User: The target is a DUF600 family protein from an unclassified Agarivorans, and the binder is a nanobody.

Target sequence: MDQNSVELLQKIFEIIDSDLSSKGFDYLRFEYSCLRWDGLGMKECSLTFHDDEGLHEDCSIEDHKIHFLFDDLHREMKDRGEDWKSCFIIFEQGKVKTRFGYEENPPPW

Starting nanobody: QVQLQESGGGLVQAGGSLRLSCAASGSTSSFLGMGWYRQAPGKQREFVAISFSGSPRYAGSVKGRFTISRDNAKNTVYLQMNSLEPEDTAVYYCNVVVINEDYWGQGTQVTVSA

Folding the sequences together gives this model.
Amino acid sequence: MDQNSVELLQKIFEIIDSDLSSKGFDYLRFEYSCLRWDGLGMKECSLTFHDDEGLHEDCSIEDHKIHFLFDDLHREMKDRGEDWKSCFIIFEQGKVKTRFGYEENPPPW
Amino acid sequence: QVQLQESGGGLVQAGGSLRLSCAASGSTSSFLGMGWYRQAPGKQREFVAISFSGSPRYAGSVKGRFTISRDNAKNTVYLQMNSLEPEDTAVYYCNVVVINEDYWGQGTQVTVSA
Repeated sequence: MDQNSVELLQKIFEIIDSDLSSKGFDYLRFEYSCLRWDGLGMKECSLTFHDDEGLHEDCSIEDHKIHFLFDDLHREMKDRGEDWKSCFIIFEQGKVKTRFGYEENPPPW
Repeated sequence: QVQLQESGGGLVQAGGSLRLSCAASGSTSSFLGMGWYRQAPGKQREFVAISFSGSPRYAGSVKGRFTISRDNAKNTVYLQMNSLEPEDTAVYYCNVVVINEDYWGQGTQVTVSA
């Protein structure tokens, strides 16, 4: 993965971490997903995380810059031949991992 | 290439305190954070604490007893370990966190006697 894409992913992570921290969540694990339907001009992003109280699903991030960062990430990667349709950012056990899917996503309806 | 140097380990009695340090040197563009893992004899390496630019994260077993802090100007992370228990005995490893990558130090031994 090129350095520009890594830097964009790190900025995205920092927004997620900052948002959860500002809300007082002491998370143990999170997964942030960004699904794209480019033919529909649509994008769906969601956050799921765990803390000591359990699972929190379908959470939103207040800092809307995150959406522009994912668009920049997609553009940067697509220009290098990586036209991903899904992106996952996962924090677990002190590690930050990414996963990209290249298959079309099921319709959102 | 990043090089990590841990220090501050040693022998301490239960209830005591130690402060670990880790300095990062070498060439790397940026870090998400720095942190600590530990490995007790016969066990897998486990997460202890990590310092991101925002808030630190801790393993449940050390929360309230350990405090991580970072000096970005020196690329150095610290682990203040208070109220140490024999179960905290392990080799403590410094870690630098980058997306999808990890860089590890050589480790420093912490031994907590009853």

What is the site like?

Expert: It spans a helix near the target's N terminus, the loop after it, and the strands and turn from F91 to T98. Every structure and binding outcome here is computed, not measured. Numbering runs sequentially along each chain, with no antibody scheme.

User: In the nanobody, is F to L at position 52 with R to K at position 57 neutral for binding?

Expert: No, it's predicted to be beneficial, and this becomes the best design so far. In CDR2, L52 keeps the old ring's hydrophobic contacts with target F13 and F91. K57 preserves the salt bridge to target D26 and packing against Y27, adding a hydrogen bond to that tyrosine's backbone and contact with target F91. Binder L32 and S53 also reach target E14. The smaller side chains may fit better, but their effects can't be separated.

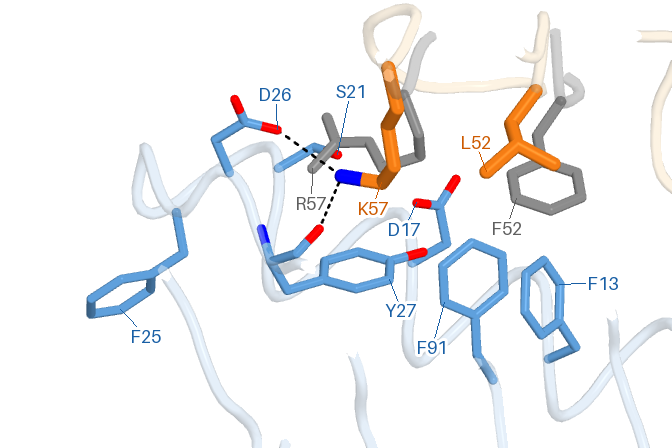
R to K at position 57 and F to L at position 52, with old side chains gray, new ones orange, and target residues including F13, D26, Y27 and F91 blue. Dashes in these pictures mark polar contacts in a single prediction; the text counts only contacts that most of the models share.

User: How does I to E at position 99 with N to T at position 100 stack up against that design?

Expert: Far behind it in predicted binding. In CDR3, I99 lies against target L9, Q10 and V96, whereas E99 only hydrogen-bonds to target T98. Binder T100 loses the asparagine's hold on target V96, K97 and T98. Putting a charge on a largely hydrophobic patch is a likely cost.

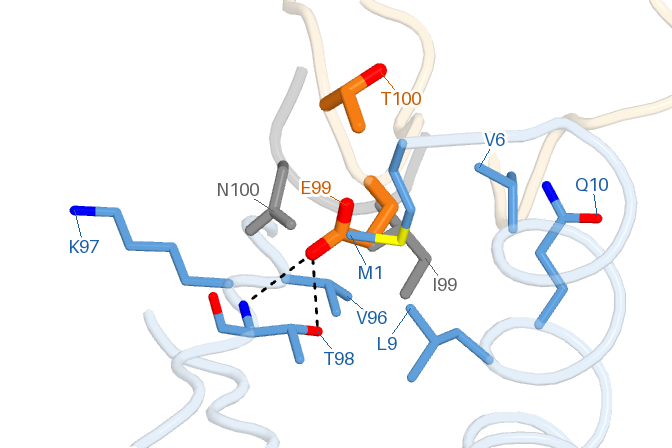
I to E at position 99 and N to T at position 100, with target L9, Q10, V96 and T98.

User: Assess whether L to F at position 32 with L to I at position 52 damages binding.

Expert: It does; predicted binding suffers. In CDR1, F32 keeps contact with target Q10, F13 and V96 but loses E14. I52 stays on target F13 while exchanging F91 for D17. Both mutations are hydrophobic, so shape may matter too.

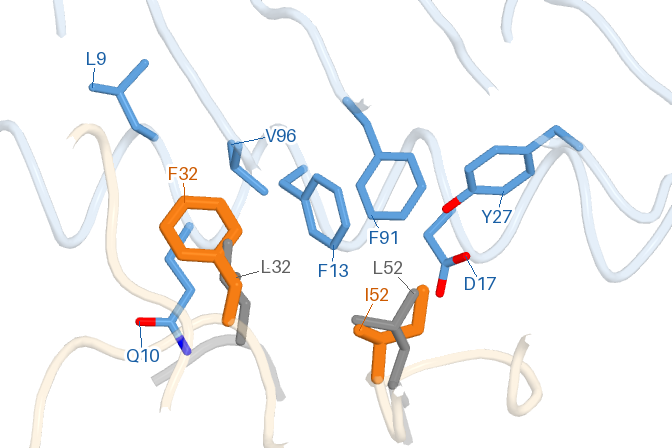
L to F at position 32 and L to I at position 52, with target Q10, F13, D17 and F91.

User: Take F to I at position 31, L to P at position 52, S to A at position 53 and D to K at position 102. Is that neutral?

Expert: No, it's predicted to be highly detrimental. P52 gives up target F13 and F91, and A53 lacks the hydroxyl that bonded to target E14. In CDR3, K102 puts a positive charge beside target K95, probably repelling it. Binder position 31 has no stable contact either way.

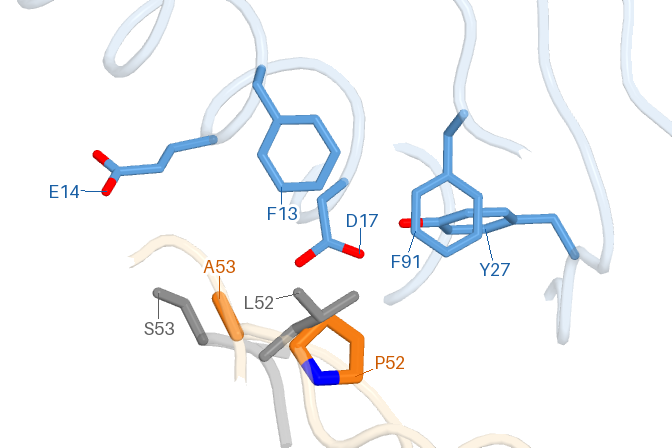
L to P at position 52 and S to A at position 53, with target F13, E14, D17 and F91.

User: How does L to T at position 32 with N to K at position 100 compare with the best design so far?

Expert: Behind it, by prediction. The smaller, polar T32 reaches only target F13. K100 rests against target V6 instead of hydrogen-bonding to the strand at V96 and T98. Either loss could contribute.

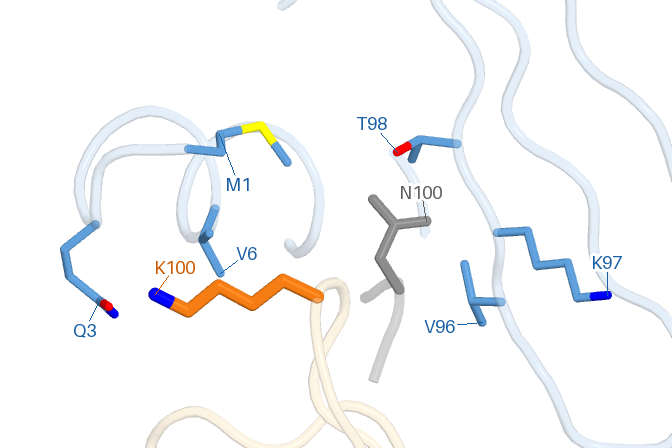
N to K at position 100, with target V6, V96, K97 and T98.

User: Does S to N at position 30 with V to Q at position 98 damage binding?

Expert: It doesn't; predicted binding is about stable, though neither mutation is kept. In CDR1, N30 swaps a backbone hydrogen bond to target Q10 for a bond to target Q3. Position 98 in CDR3 only grazes the target before and after, which may explain its tolerance.

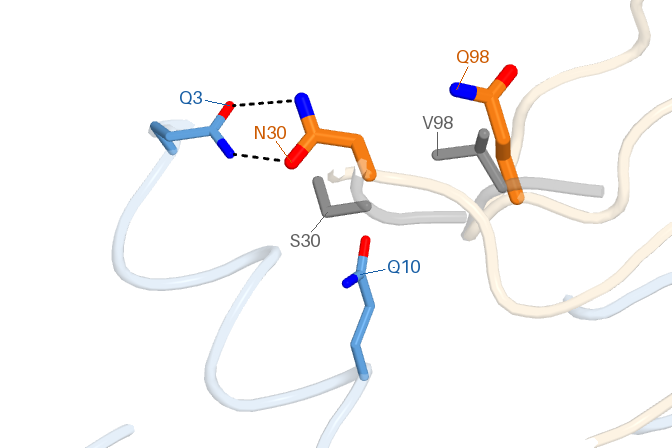
S to N at position 30 and V to Q at position 98, with target Q3 and Q10.

User: Is L to K at position 32 with N to P at position 95 a neutral change?

Expert: No, predicted binding falls sharply. K32 loses all the leucine's packing, plausibly because a charge suits target F13 and V96 poorly. Binder position 95, at the base of CDR3, makes no lasting contact in either form, although proline could disturb the backbone.

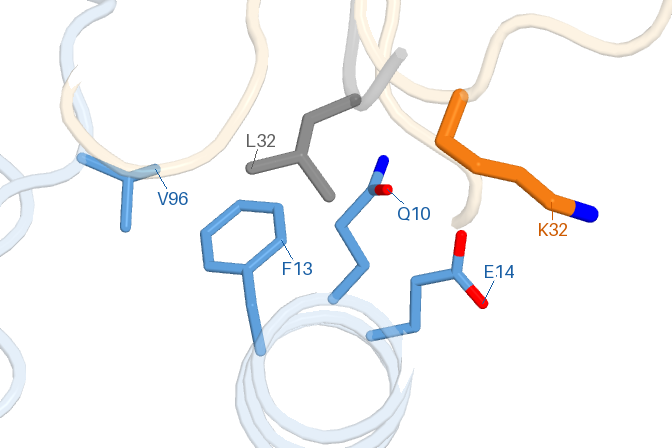
L to K at position 32, with target Q10, F13, E14 and V96.

User: Where does the mutant with L to R at position 32 and L to D at position 52 stand?

Expert: Far behind the best design so far in predicted binding. It has no reliably modelled placement, so new contacts can't be read. Both leucines lie against target F13, and charged replacements presumably spoil that hydrophobic cluster.

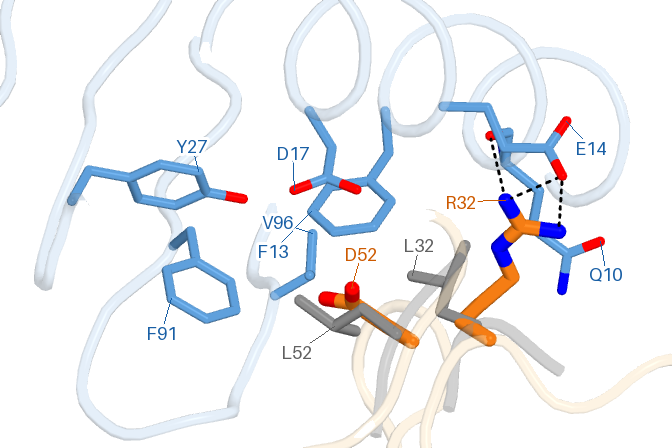
L to R at position 32 and L to D at position 52, with target F13, F91 and V96.

User: Assess whether binding is damaged by L to S at position 32, S to G at position 53, K to R at position 57 and I to D at position 99.

Expert: It is; predicted binding suffers badly, and the nanobody shifts. S32 loses its packing, G53 merely brushes target E14, and D99 leaves the hydrophobic patch to bond with the backbone of target M1. R57 forms salt bridges to both target D17 and D26, which apparently can't make up for the losses.

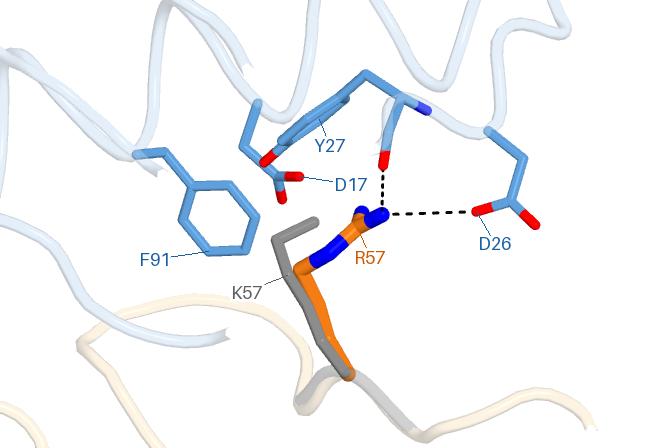
K to R at position 57, with the old binder laid onto the new pose beside target D17, D26, Y27 and F91.

User: Is V to I at position 97 with N to G at position 100 neutral?

Expert: Yes, roughly neutral in the prediction, and it isn't carried forward. In CDR3, I97 skims target G94 and V96 as valine does. G100 loses the bonds to the target strand, but binder I99 gains contacts with target Q10 and T98, and binder W104 meets target K95. These may compensate, suggesting that position 100's bonds are dispensable.

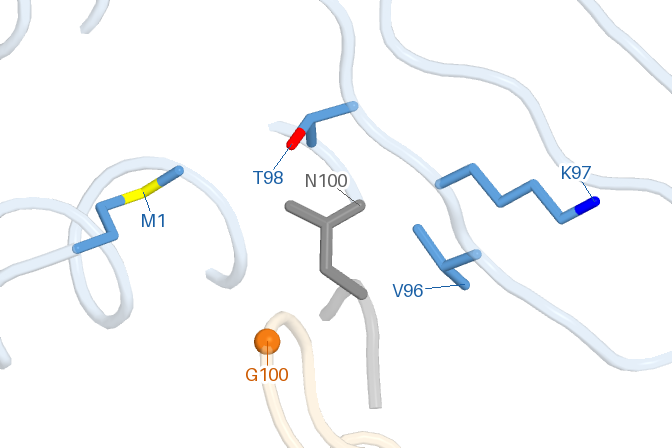
N to G at position 100, with target V96, K97 and T98.

User: How does G to R at position 54 with V to P at position 97 stack up?

Expert: Far ahead in predicted binding, making it the best design so far. In CDR2, glycine's backbone bond to target D17 gives way to an arginine that hydrogen-bonds to target S18 and lies against S18 and S21. P97 hardly meets the target but might stiffen CDR3. Binder S29 also gains a backbone bond to target Q10, and binder I99 trades target V96 for V6. Neither mutation can take sole credit.

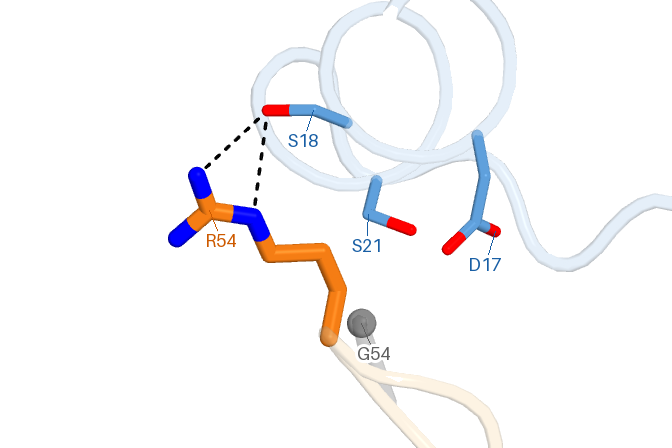
G to R at position 54, with target D17, S18 and S21.

User: Assess whether S to R at position 30 with F to L at position 31 harms binding.

Expert: It does; predicted binding weakens. R30 replaces a glancing contact with a salt bridge to target E7, while binder position 31 still only brushes target Q10. The contacts don't explain the decline.

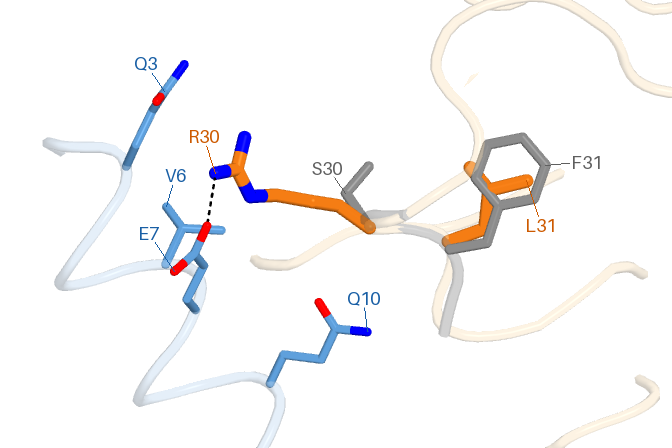
S to R at position 30 and F to L at position 31, with target E7 and Q10.

User: Are L to S at position 32, L to V at position 52, R to P at position 54 and I to V at position 99 neutral together?

Expert: No, they're predicted to be very detrimental. The mutant's placement is too uncertain to assign contacts. It shortens the side chains covering target L9, F13 and F91 and removes the arginine bonded to target S18, so lost packing is a plausible cause.

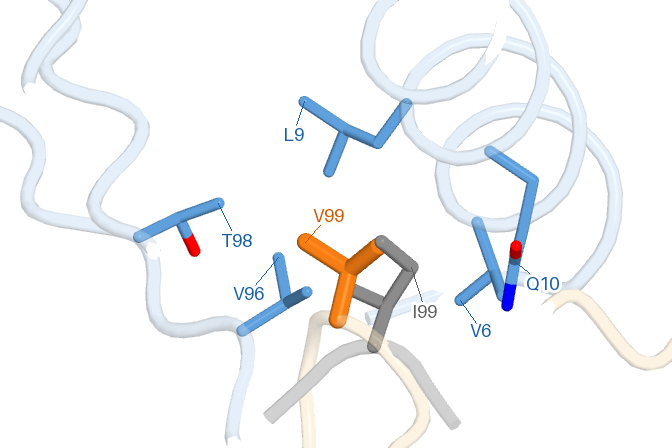
I to V at position 99, with target V6, L9 and Q10.

User: How does F to P at position 31 with P to Q at position 97 fare against the best design so far?

Expert: It's predicted to fall behind. Q97 gains packing against target K95, but P31 loses a faint contact with target Q10. Binder S29 also loses its bond to that glutamine, and binder I99 leaves target V6. Adding one proline and removing another may reshape both loops.

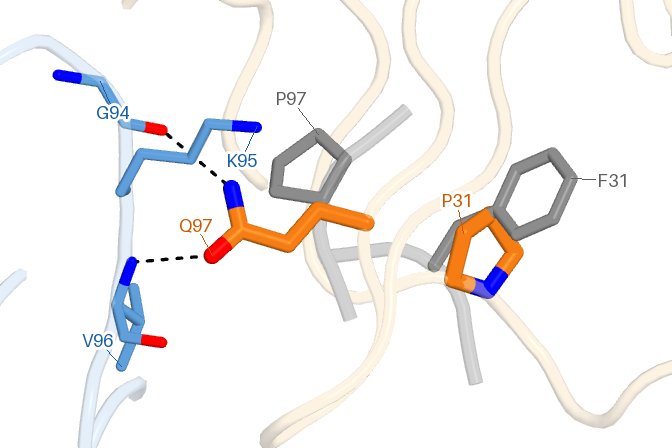
P to Q at position 97 and F to P at position 31, with target G94, K95 and V96.

User: Do S to L at position 30, R to S at position 54, P to T at position 56 and N to D at position 100 damage binding?

Expert: They don't; predicted binding improves, and this becomes the best design so far. L30 adds hydrophobic contact with target V6. S54 gives up the hydrogen bond to target S18 but bonds through its backbone to target D17 and S21, while binder S55 also bonds to that aspartate. T56, like proline, only grazes target D26. D100 keeps the strand bonds and adds packing against target T98. The gain belongs to the whole set.

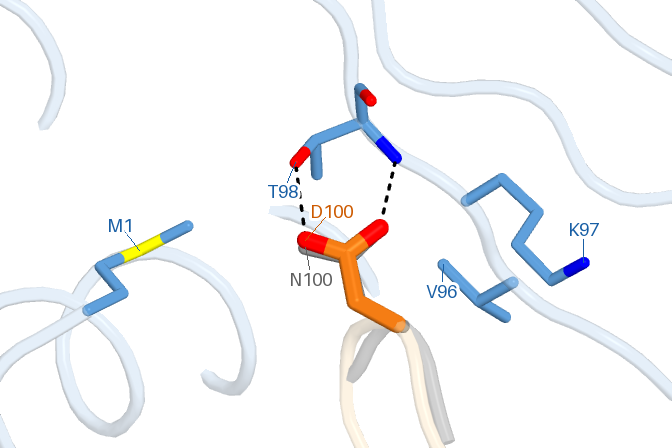
N to D at position 100, with target V96, K97 and T98.

User: Is S to P at position 54 with K to Y at position 57 neutral?

Expert: No, it's strongly detrimental in the prediction. P54, lacking a backbone NH, touches target S21 but loses the bonds to D17 and S21. Y57 lies against target D26 and Y27 without lysine's charge, and binder K63 also loses its salt bridge to target D26. Packing seems a poor substitute for these polar contacts.

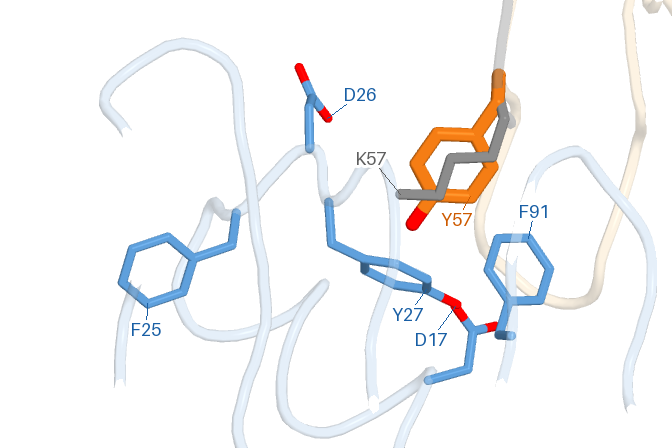
K to Y at position 57, with target D26, Y27 and F91.

User: How does L to A at position 32 with I to R at position 50 compare?

Expert: Far behind the best design so far in predicted binding. A32 no longer reaches target Q10, F13 or V96, and binder S29, L30 and F31 lose their helix contacts. In CDR2, R50 stays against target G94 and adds a bond to its backbone. The leucine may help seat CDR1, though the arginine could also contribute to the loss.

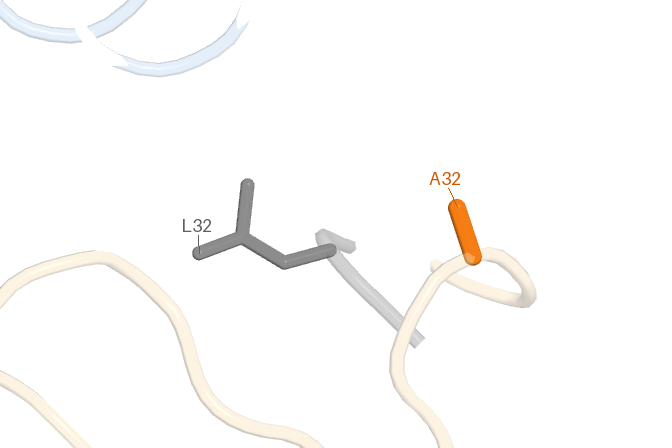
L to A at position 32, with the old binder laid onto the new pose and no target residue close enough to draw.

User: Which design is best overall?

Expert: The one carrying L30, L52, S54, T56, K57, P97 and D100. It is predicted to bind far better than the start, with a confidently modelled interface.

Final sequence: QVQLQESGGGLVQAGGSLRLSCAASGSTSLFLGMGWYRQAPGKQREFVAISLSSSTKYAGSVKGRFTISRDNAKNTVYLQMNSLEPEDTAVYYCNVPVIDEDYWGQGTQVTVSA

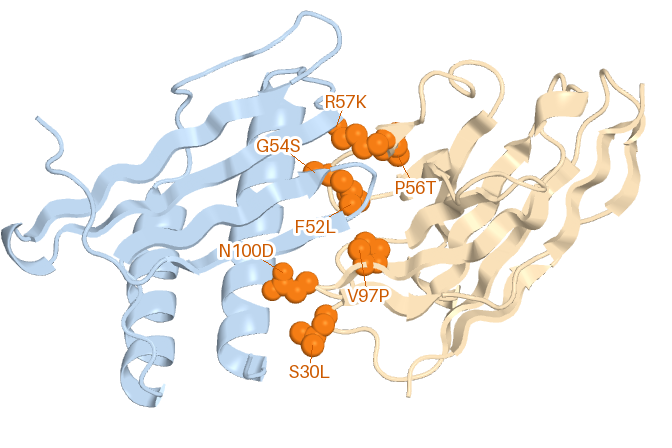
The whole final complex, with the target pale blue, the binder pale orange, and side chains that differ from the start as orange spheres.

User: What does this target want from a binder?

Expert: The predictions favor aliphatic side chains along the target's helix: binder L32 and L52 around target F13, and binder I99 and L30 by target V6. Every mutant replacing L32 or I99 fares worse, though always alongside other mutations.

Around that core they favor complementary charges, with binder K57 and K63 facing target D26 and binder D102 facing target K95. Framework Y37 and F47 cover the target's turn at Q93. In the binder, serine or arginine suits position 54, proline at 97 accompanies a large gain, and aspartate or asparagine at 100 pairs with the target strand, though that pairing appears replaceable.

They argue against small or charged residues at binder position 32, acids at 99, proline at 52 or 54, losing the positive charge at 57 and adding one at 102. An extra salt bridge or hydrogen bond is no assurance of better predicted binding, especially when hydrophobic packing is lost.